Biochemist: The target is a 2Fe-2S iron-sulfur cluster-binding protein from Rhodococcus: MTIINYMAQDGSNHSVRLSDGESLMRGALRAGVPGMVAECGGDLTCGTCHVYISEDWLDRAGTRTGDEEELLDLMEDVRNVSRLACQITVRDDMEGLTVVVANNE

The starting nanobody, numbered sequentially along its chain, is: QVQLQESGGGLVQAGGSLRLSCAASGRTFSIITMGWFRQAPGTEREFVAAILKSVGVTYYADSVKGRFTISIDKAKNTVYLQMNSLKPEDTAVYYCAALEEGNHGPDYDYWGQGTQVTVSS

Predicted starting complex, target first:
């Protein structure tokens, strides 16, 4: 069980306990985090689970997959810290990771 | 530890403008987001705007979108709130806040003392 923090666009911060094997997208959906639209449910056919990772976590949060990179290349407002939350599976060493939910609506 | 100091509040007529500043000092390298909240008497504190320090992505409450602009000077660790087209309902104490990376509760981790903004009709 690992605590992940989501900052939503309305300024709210949501601390969610995630189980092993759960994606950051699933945790946010289960907790009702505003802005986690996740239209395709993680199939990499939409970009509505877009988040920004803090710079301190860039190296530790894993790298974009090839398919993730291709989808991100088609999106707007993408930054070097952008990830798709459906592609980040929680690990025990992610305790306290904070992600900022992008404009997914 | 981080200290936040607001400045720039005051009295302004409706339709006018003000610019708030918030200087962060101390152990600021761990801050990921800085922003502004406000609270009028008899109401709950409400979100106004925030900026993601690393890449400058901005967020705004619907009530201020298009009228307020948040920006940051990373070299000075100072965030600004440019408030244009001010309305009497913008009257409140404005608080600067900072969110630090790591374990924390549902609120922002550091808060300033607040600066009063009063918009007269």
């Amino acid at each position: 069980m690992t605590i992940i923090n989501y900052m939503a666009q309305d300024g709210s911060n949501h601390s969610v306990r995630l189980s092993d094997g759960e994606s950051l997208m699933r945790g946010a959906l289960r907790a009702g985090v505003p802005g986690m639209v996740a239209e395709c449910g993680g199939d990499l056919t939409c970009g509505t689970c877009h988040v920004y990772i803090s710079e301190d976590w860039l190296d530790r949060a894993g790298t974009r997959t090839g398919d993730e990179e291709e989808l991100l290349d088609l999106m707007e407002d993408v930054r070097n810290v952008s990830r798709l939350a459906c592609q980040i599976t929680v690990r025990d060493d992610m305790e306290g990771l904070t992600v900022v939910v992008a404009n997914n609506e | 530890q981080v200290q936040l100091q607001e400045s720039g509040g005051g009295l302004v007529q409706a339709g006018g403008s003000l610019r708030l500043s918030c200087a962060a000092s101390g152990r600021t390298f761990s801050i990921i987001t800085m922003g502004w909240f406000r609270q009028a008497p008899g109401t709950e504190r409400e979100f106004v705007a925030a900026i993601l320090k690393s890449v400058g992505v901005t967020y705004y409450a619907d009530s201020v979108k298009g009228r307020f602009t948040i920006s940051i000077d990373k070299a000075k660790n100072t965030v600004y709130l440019q408030m244009n087209s001010l309305k009497p309902e913008d009257t409140a104490v404005y608080y600067c806040a900072a969110l630090e990376e790591g374990n924390h509760g549902p609120d922002y981790d550091y808060w300033g003392q607040g600066t009063q903004v009063t918009v007269s009709s």

All structures and effects on binding here are computed, with nothing measured in an assay.

The first round is S54R/G102N. Binder S54 rests against target E55, and the G102 backbone hydrogen-bonds to target N5. Would this variant lose grip?

Structural biologist: Yes, its predicted grip loosens greatly. It has no reliable bound pose, so contacts cannot show which substitution is responsible. The starting design remains the current lead.

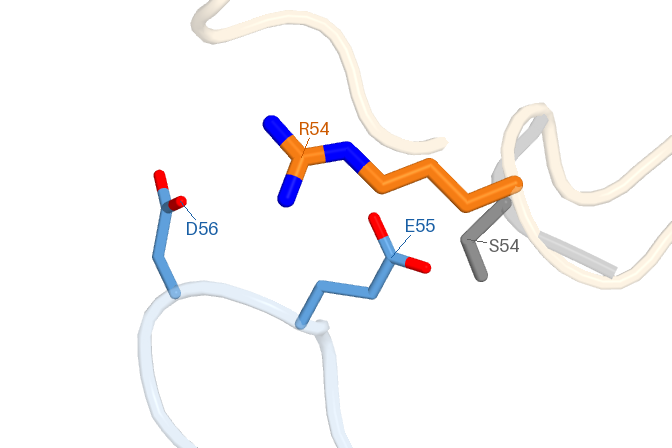
S54R laid onto the earlier pose near target E55 and D56, with the old side chain gray, the new one orange and target residues blue. Dashes in these pictures mark polar contacts in a single prediction; a bond that most other predictions lack is treated as absent in the text.

Biochemist: How would S54F/V55N change engagement? In CDR2, S54 touches target E55, and V55 lies against target R79 and V81.

Structural biologist: Predicted engagement weakens sharply, and the binder's placement becomes uncertain. Asparagine may suit valine's nonpolar contact poorly, but the bulky phenylalanine could also be responsible.

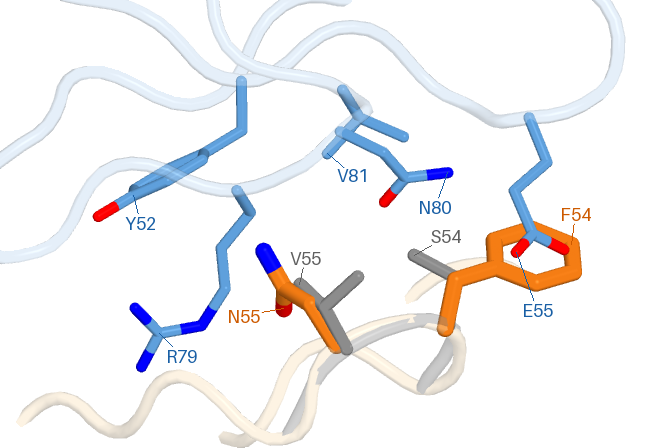
S54F/V55N laid onto the earlier pose near target E55, R79 and V81.

Biochemist: Is V55W/Y108M an improvement? It replaces that same valine and CDR3's Y108, which only grazes target M7 and G11.

Structural biologist: No, a large predicted regression, with no dependable pose. Tryptophan may be too big for the valine's site, though its effect isn't isolated.

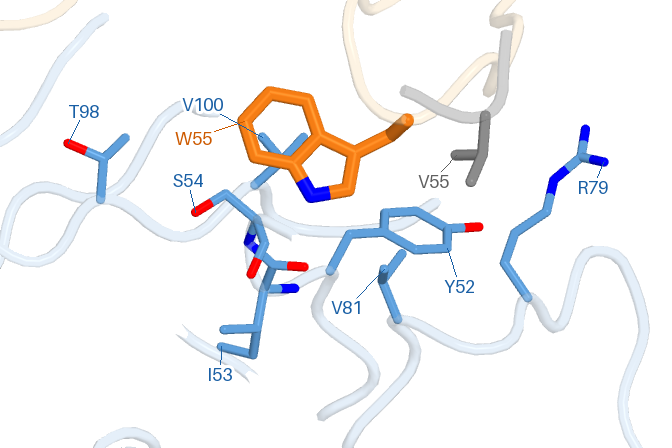
V55W with target Y52, R79 and V81.

Biochemist: P106, in CDR3, lightly brushes target N13. Would P106D lose grip?

Structural biologist: No, its modelled grip tightens, making it the current lead. Aspartate also makes little contact with N13, but the neighbouring binder G105 gains a backbone hydrogen bond to target S15. Removing proline's rigid ring may let the loop settle against that strand.

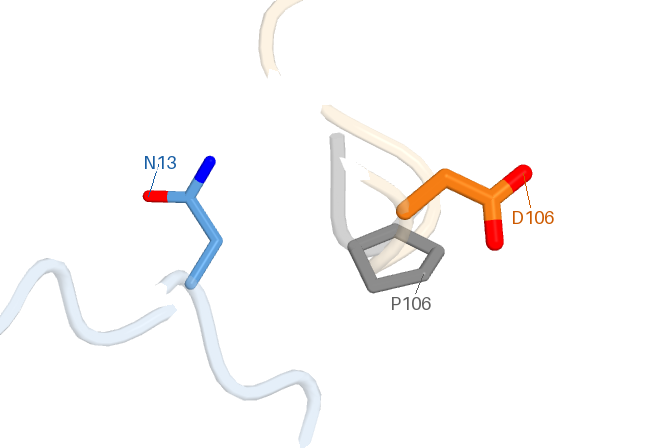
P106D beside target N13.

Biochemist: With D106 carried forward, how would L52K change engagement? This CDR2 leucine leans on target Y52.

Structural biologist: Engagement is predicted to be far weaker, and no convincing pose emerges. Lysine probably brings a charge into a spot that prefers a nonpolar side chain.

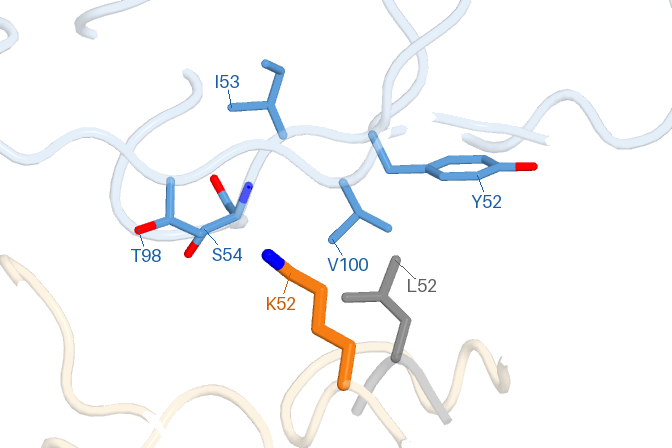
L52K among target Y52, I53 and V100.

Biochemist: Does I32F/V57P improve binding? CDR1's I32 touches target T98, while CDR2's V57 touches target Y52 and R79.

Structural biologist: No, predicted binding falls steeply, without a trustworthy pose. Phenylalanine might crowd its site, or proline might distort the CDR2 backbone.

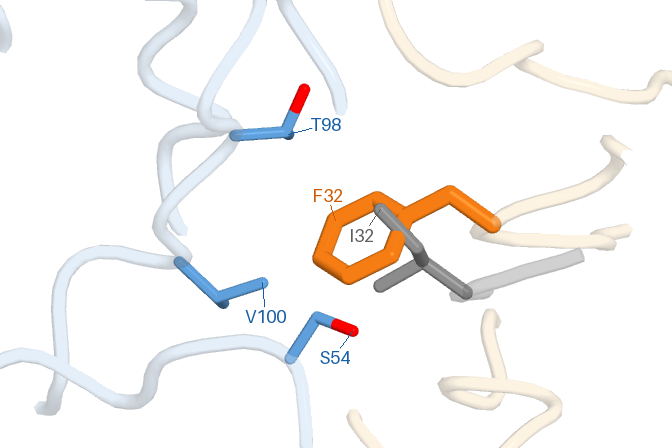
I32F near target S54, T98 and V100.

Biochemist: Would T33N/Y108H lose grip? CDR1's T33 sits against target M7, which binder Y108 only skims.

Structural biologist: Yes, its computed grip loosens. H108 now packs against M7, but N33 scarcely reaches it. Despite some gains, including binder F37 against target G11, CDR2 loses the L52 contact with target Y52, the V55 contact with target R79, and the Y59 hydrogen bond to the target V101 backbone. Polar asparagine may be a poor partner for methionine, though either substitution could cause the shift.

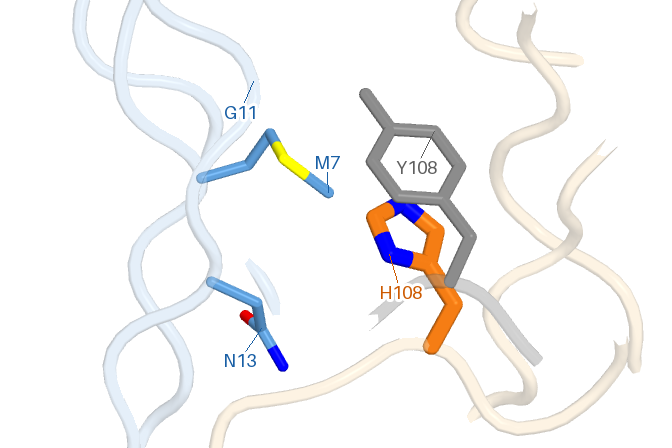
Y108H with target M7, G11 and N13.

Biochemist: CDR3's E101 hydrogen-bonds to target S54 and W57. How would E101I change engagement?

Structural biologist: It greatly weakens predicted engagement, leaving no clear pose. An isoleucine side chain cannot make hydrogen bonds, which likely explains the loss.

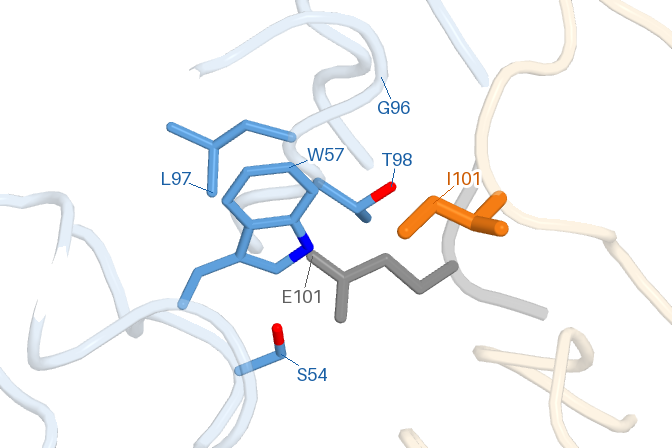
E101I near target S54, W57 and T98.

Biochemist: Is N103R/G105L an improvement? Binder N103 just reaches target N5 and S15, and the G105 backbone bonds to S15.

Structural biologist: No, a major predicted regression, with the placement unresolved. Leucine may hinder the loop's close approach to the strand, but arginine could contribute too.

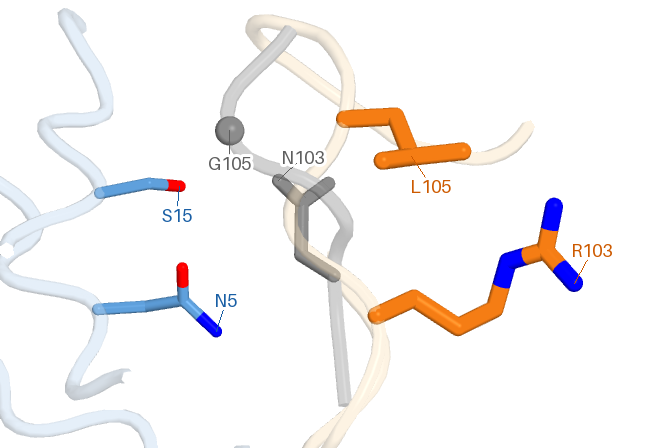
N103R/G105L beside target N5 and S15.

Biochemist: Would T33L/V57Q lose grip? Binder T33 contacts target M7, and V57 contacts target Y52 and R79.

Structural biologist: Yes, its expected grip loosens greatly. Both side chains grow longer, but without a reliable pose, contacts don't explain the result.

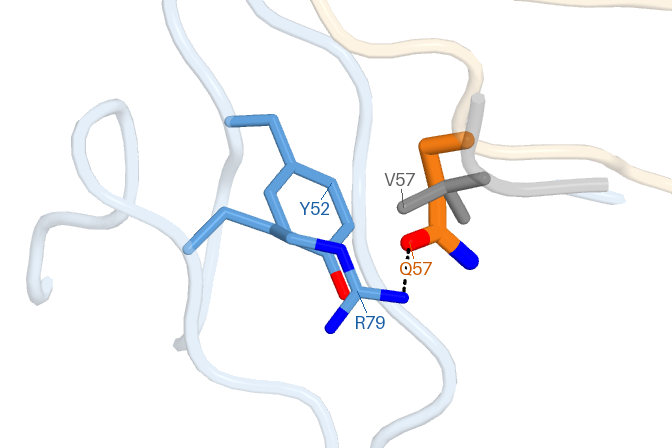
V57Q with target Y52 and R79.

Biochemist: How would V55Q/G105L change engagement? Binder V55 meets target R79 and V81, and G105 has its backbone bond to target S15.

Structural biologist: Modelled engagement drops sharply, with no settled pose. Both variants containing G105L fare badly, but each has another substitution, here a longer, polar replacement for valine, so the blame is uncertain.

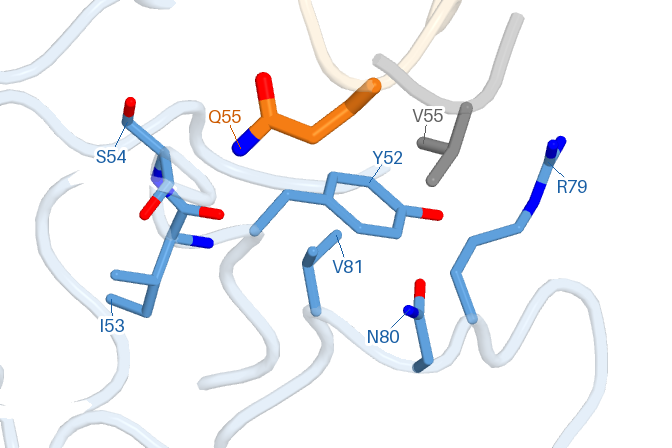
V55Q among target Y52, R79 and V81.

Biochemist: Does T33V/Y108W improve binding? Again, T33 rests on target M7, while Y108 hardly touches target M7 and G11.

Structural biologist: Yes, a predicted improvement, and it becomes the current lead. V33 and W108 both pack against M7, and tryptophan hydrogen-bonds to the G11 backbone. Binder Y59 also reaches M7, while the G102 and D107 backbones gain bonds to target T98 and N13, respectively. Enclosing the methionine in nonpolar groups probably helps, though the credit belongs to the pair.

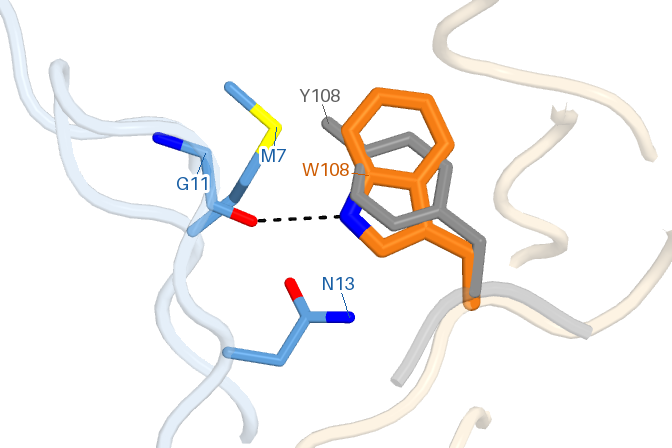
Y108W with target M7, G11 and N13.

Biochemist: Building on that, would V55L lose grip? The valine still touches target R79 and V81.

Structural biologist: Yes, its predicted grip loosens greatly. Leucine keeps V81 but trades R79 for target Y52. Binder S54 loses target E55, and V57 loses R79, despite new contacts elsewhere. Since leucine is also nonpolar, this site seems to select for size and shape.

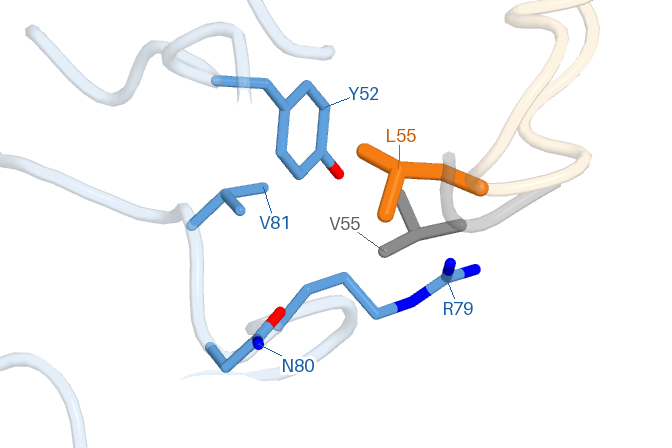
V55L near target Y52, R79 and V81.

Biochemist: Binder D106 has only a glancing contact with target N13. How would D106N change engagement?

Structural biologist: Predicted engagement is about unchanged, so D106 stays. Asparagine hydrogen-bonds to the target S15 backbone and binder G105 gains a bond to N13, but the G102 and D107 backbone bonds disappear. These changes may cancel, and the negative charge appears dispensable.

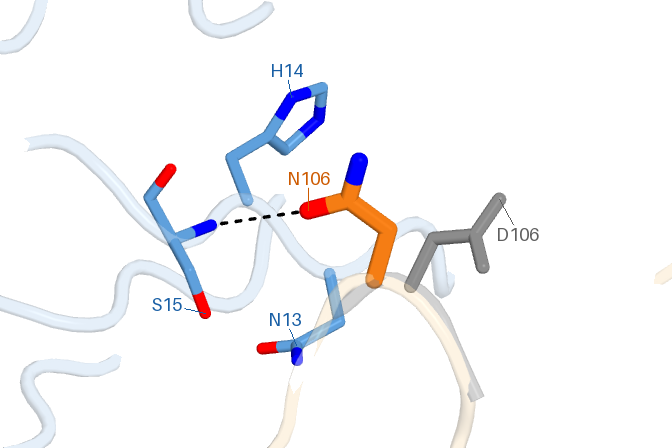
D106N beside target N13, H14 and S15.

Biochemist: Is L52Q an improvement? The leucine lies against target Y52.

Structural biologist: No, a predicted regression. Glutamine only brushes target Y52 and I53. As with lysine, a polar side chain seems a poor replacement for leucine against the aromatic ring.

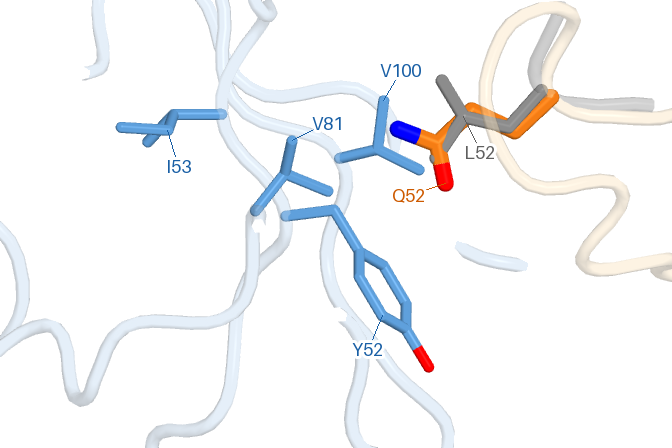
L52Q with target Y52, I53 and V100.

Biochemist: Would V57Q/G102Y lose grip? Binder V57 touches target Y52 and R79, and the G102 backbone bonds to target G96 and T98.

Structural biologist: No, its computed grip tightens, and this becomes the current lead. Q57 hydrogen-bonds to Y52 and R79 and packs against target Y52 and D77. Y102 hydrogen-bonds to target W57 and lies against target G96 and L97. Binder E100 gains a backbone bond to T98, although some other CDR3 contacts go and E101 approaches the like-charged target D56.

Both new side chains combine packing with hydrogen bonding, so either could drive the gain. Q57 also appears in the unfavorable T33L/V57Q, suggesting that the trouble there is L33 or the different surrounding sequence.

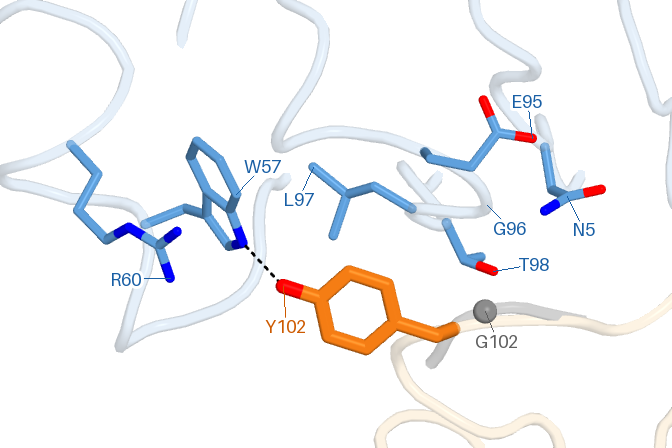
G102Y among target W57, G96, L97 and T98.

Biochemist: How would I32V/L52W change engagement from there? Binder I32 rests on target T98, and L52 on target Y52.

Structural biologist: It severely weakens modelled engagement. V32 has no stable contact, and W52 lies against target I53, S54 and V100 instead. Binder S54 loses target E55, and Y59 loses its bond to target V101. The large ring may displace CDR2.

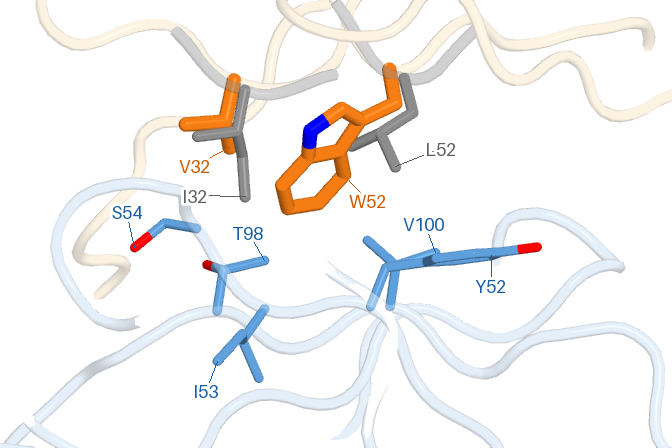
I32V/L52W near target Y52, I53, T98 and V100.

Biochemist: Does I32V/Y59L improve binding? Binder I32 touches target T98, while Y59 contacts target M7, Q9 and V100 and bonds to the V101 backbone.

Structural biologist: No, predicted binding is about the same, and the current lead stays. V32 keeps T98, while L59 retains only Q9. Binder Q57 loses its bond to target Y52, but L52 gains contact with V100, perhaps compensating. With I32V tolerated here, L52W is the likelier culprit in the previous round.

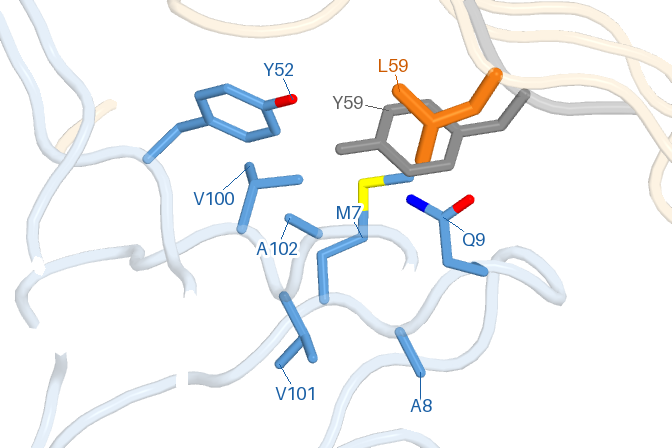
Y59L with target M7, Q9, V100 and V101.

Biochemist: Which design is best overall?

Structural biologist: The one carrying T33V/V57Q/G102Y/P106D/Y108W, with a confidently modelled interface and far better predicted binding than the start: QVQLQESGGGLVQAGGSLRLSCAASGRTFSIIVMGWFRQAPGTEREFVAAILKSVGQTYYADSVKGRFTISIDKAKNTVYLQMNSLKPEDTAVYYCAALEEYNHGDDWDYWGQGTQVTVSS

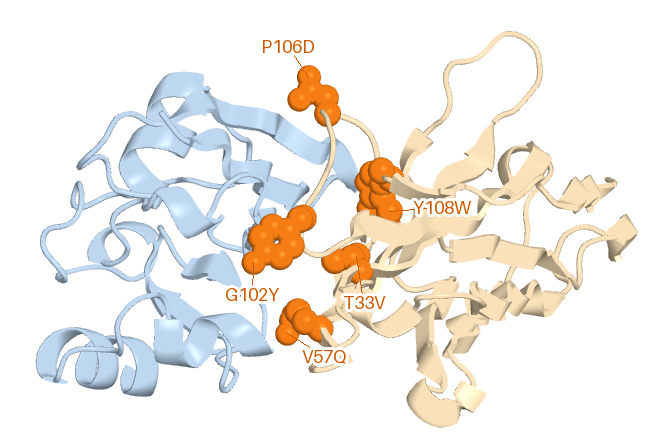
The final complex, with the target pale blue, the binder pale orange and side chains that differ from the start as orange spheres.

Biochemist: What does this target want from a binder?

Structural biologist: The predictions favor nonpolar packing around target M7, supplied by binder V33, Y59, L99 and W108, with framework F47 against target D10 and G11. In CDR2 they favor a close fit, with leucine at 52 against target Y52 and compact valine at 55 against target R79 and V81.

They also favor side chains that can hydrogen-bond: binder Q57 to target Y52 and R79, E101 to target S54, and Y102 to target W57. Along the target's N13 and S15, they favor glycine at binder position 105 followed by aspartate or asparagine rather than proline. In the final model, D106 itself bonds to S15.

Binder positions 32 and 59 tolerate valine and leucine together. The predictions argue most directly against lysine or glutamine at 52, leucine at 55 and isoleucine at 101. Paired substitutions also cast doubt on tryptophan at 52, bulky or polar residues at 55, asparagine or leucine at 33, and leucine at 105.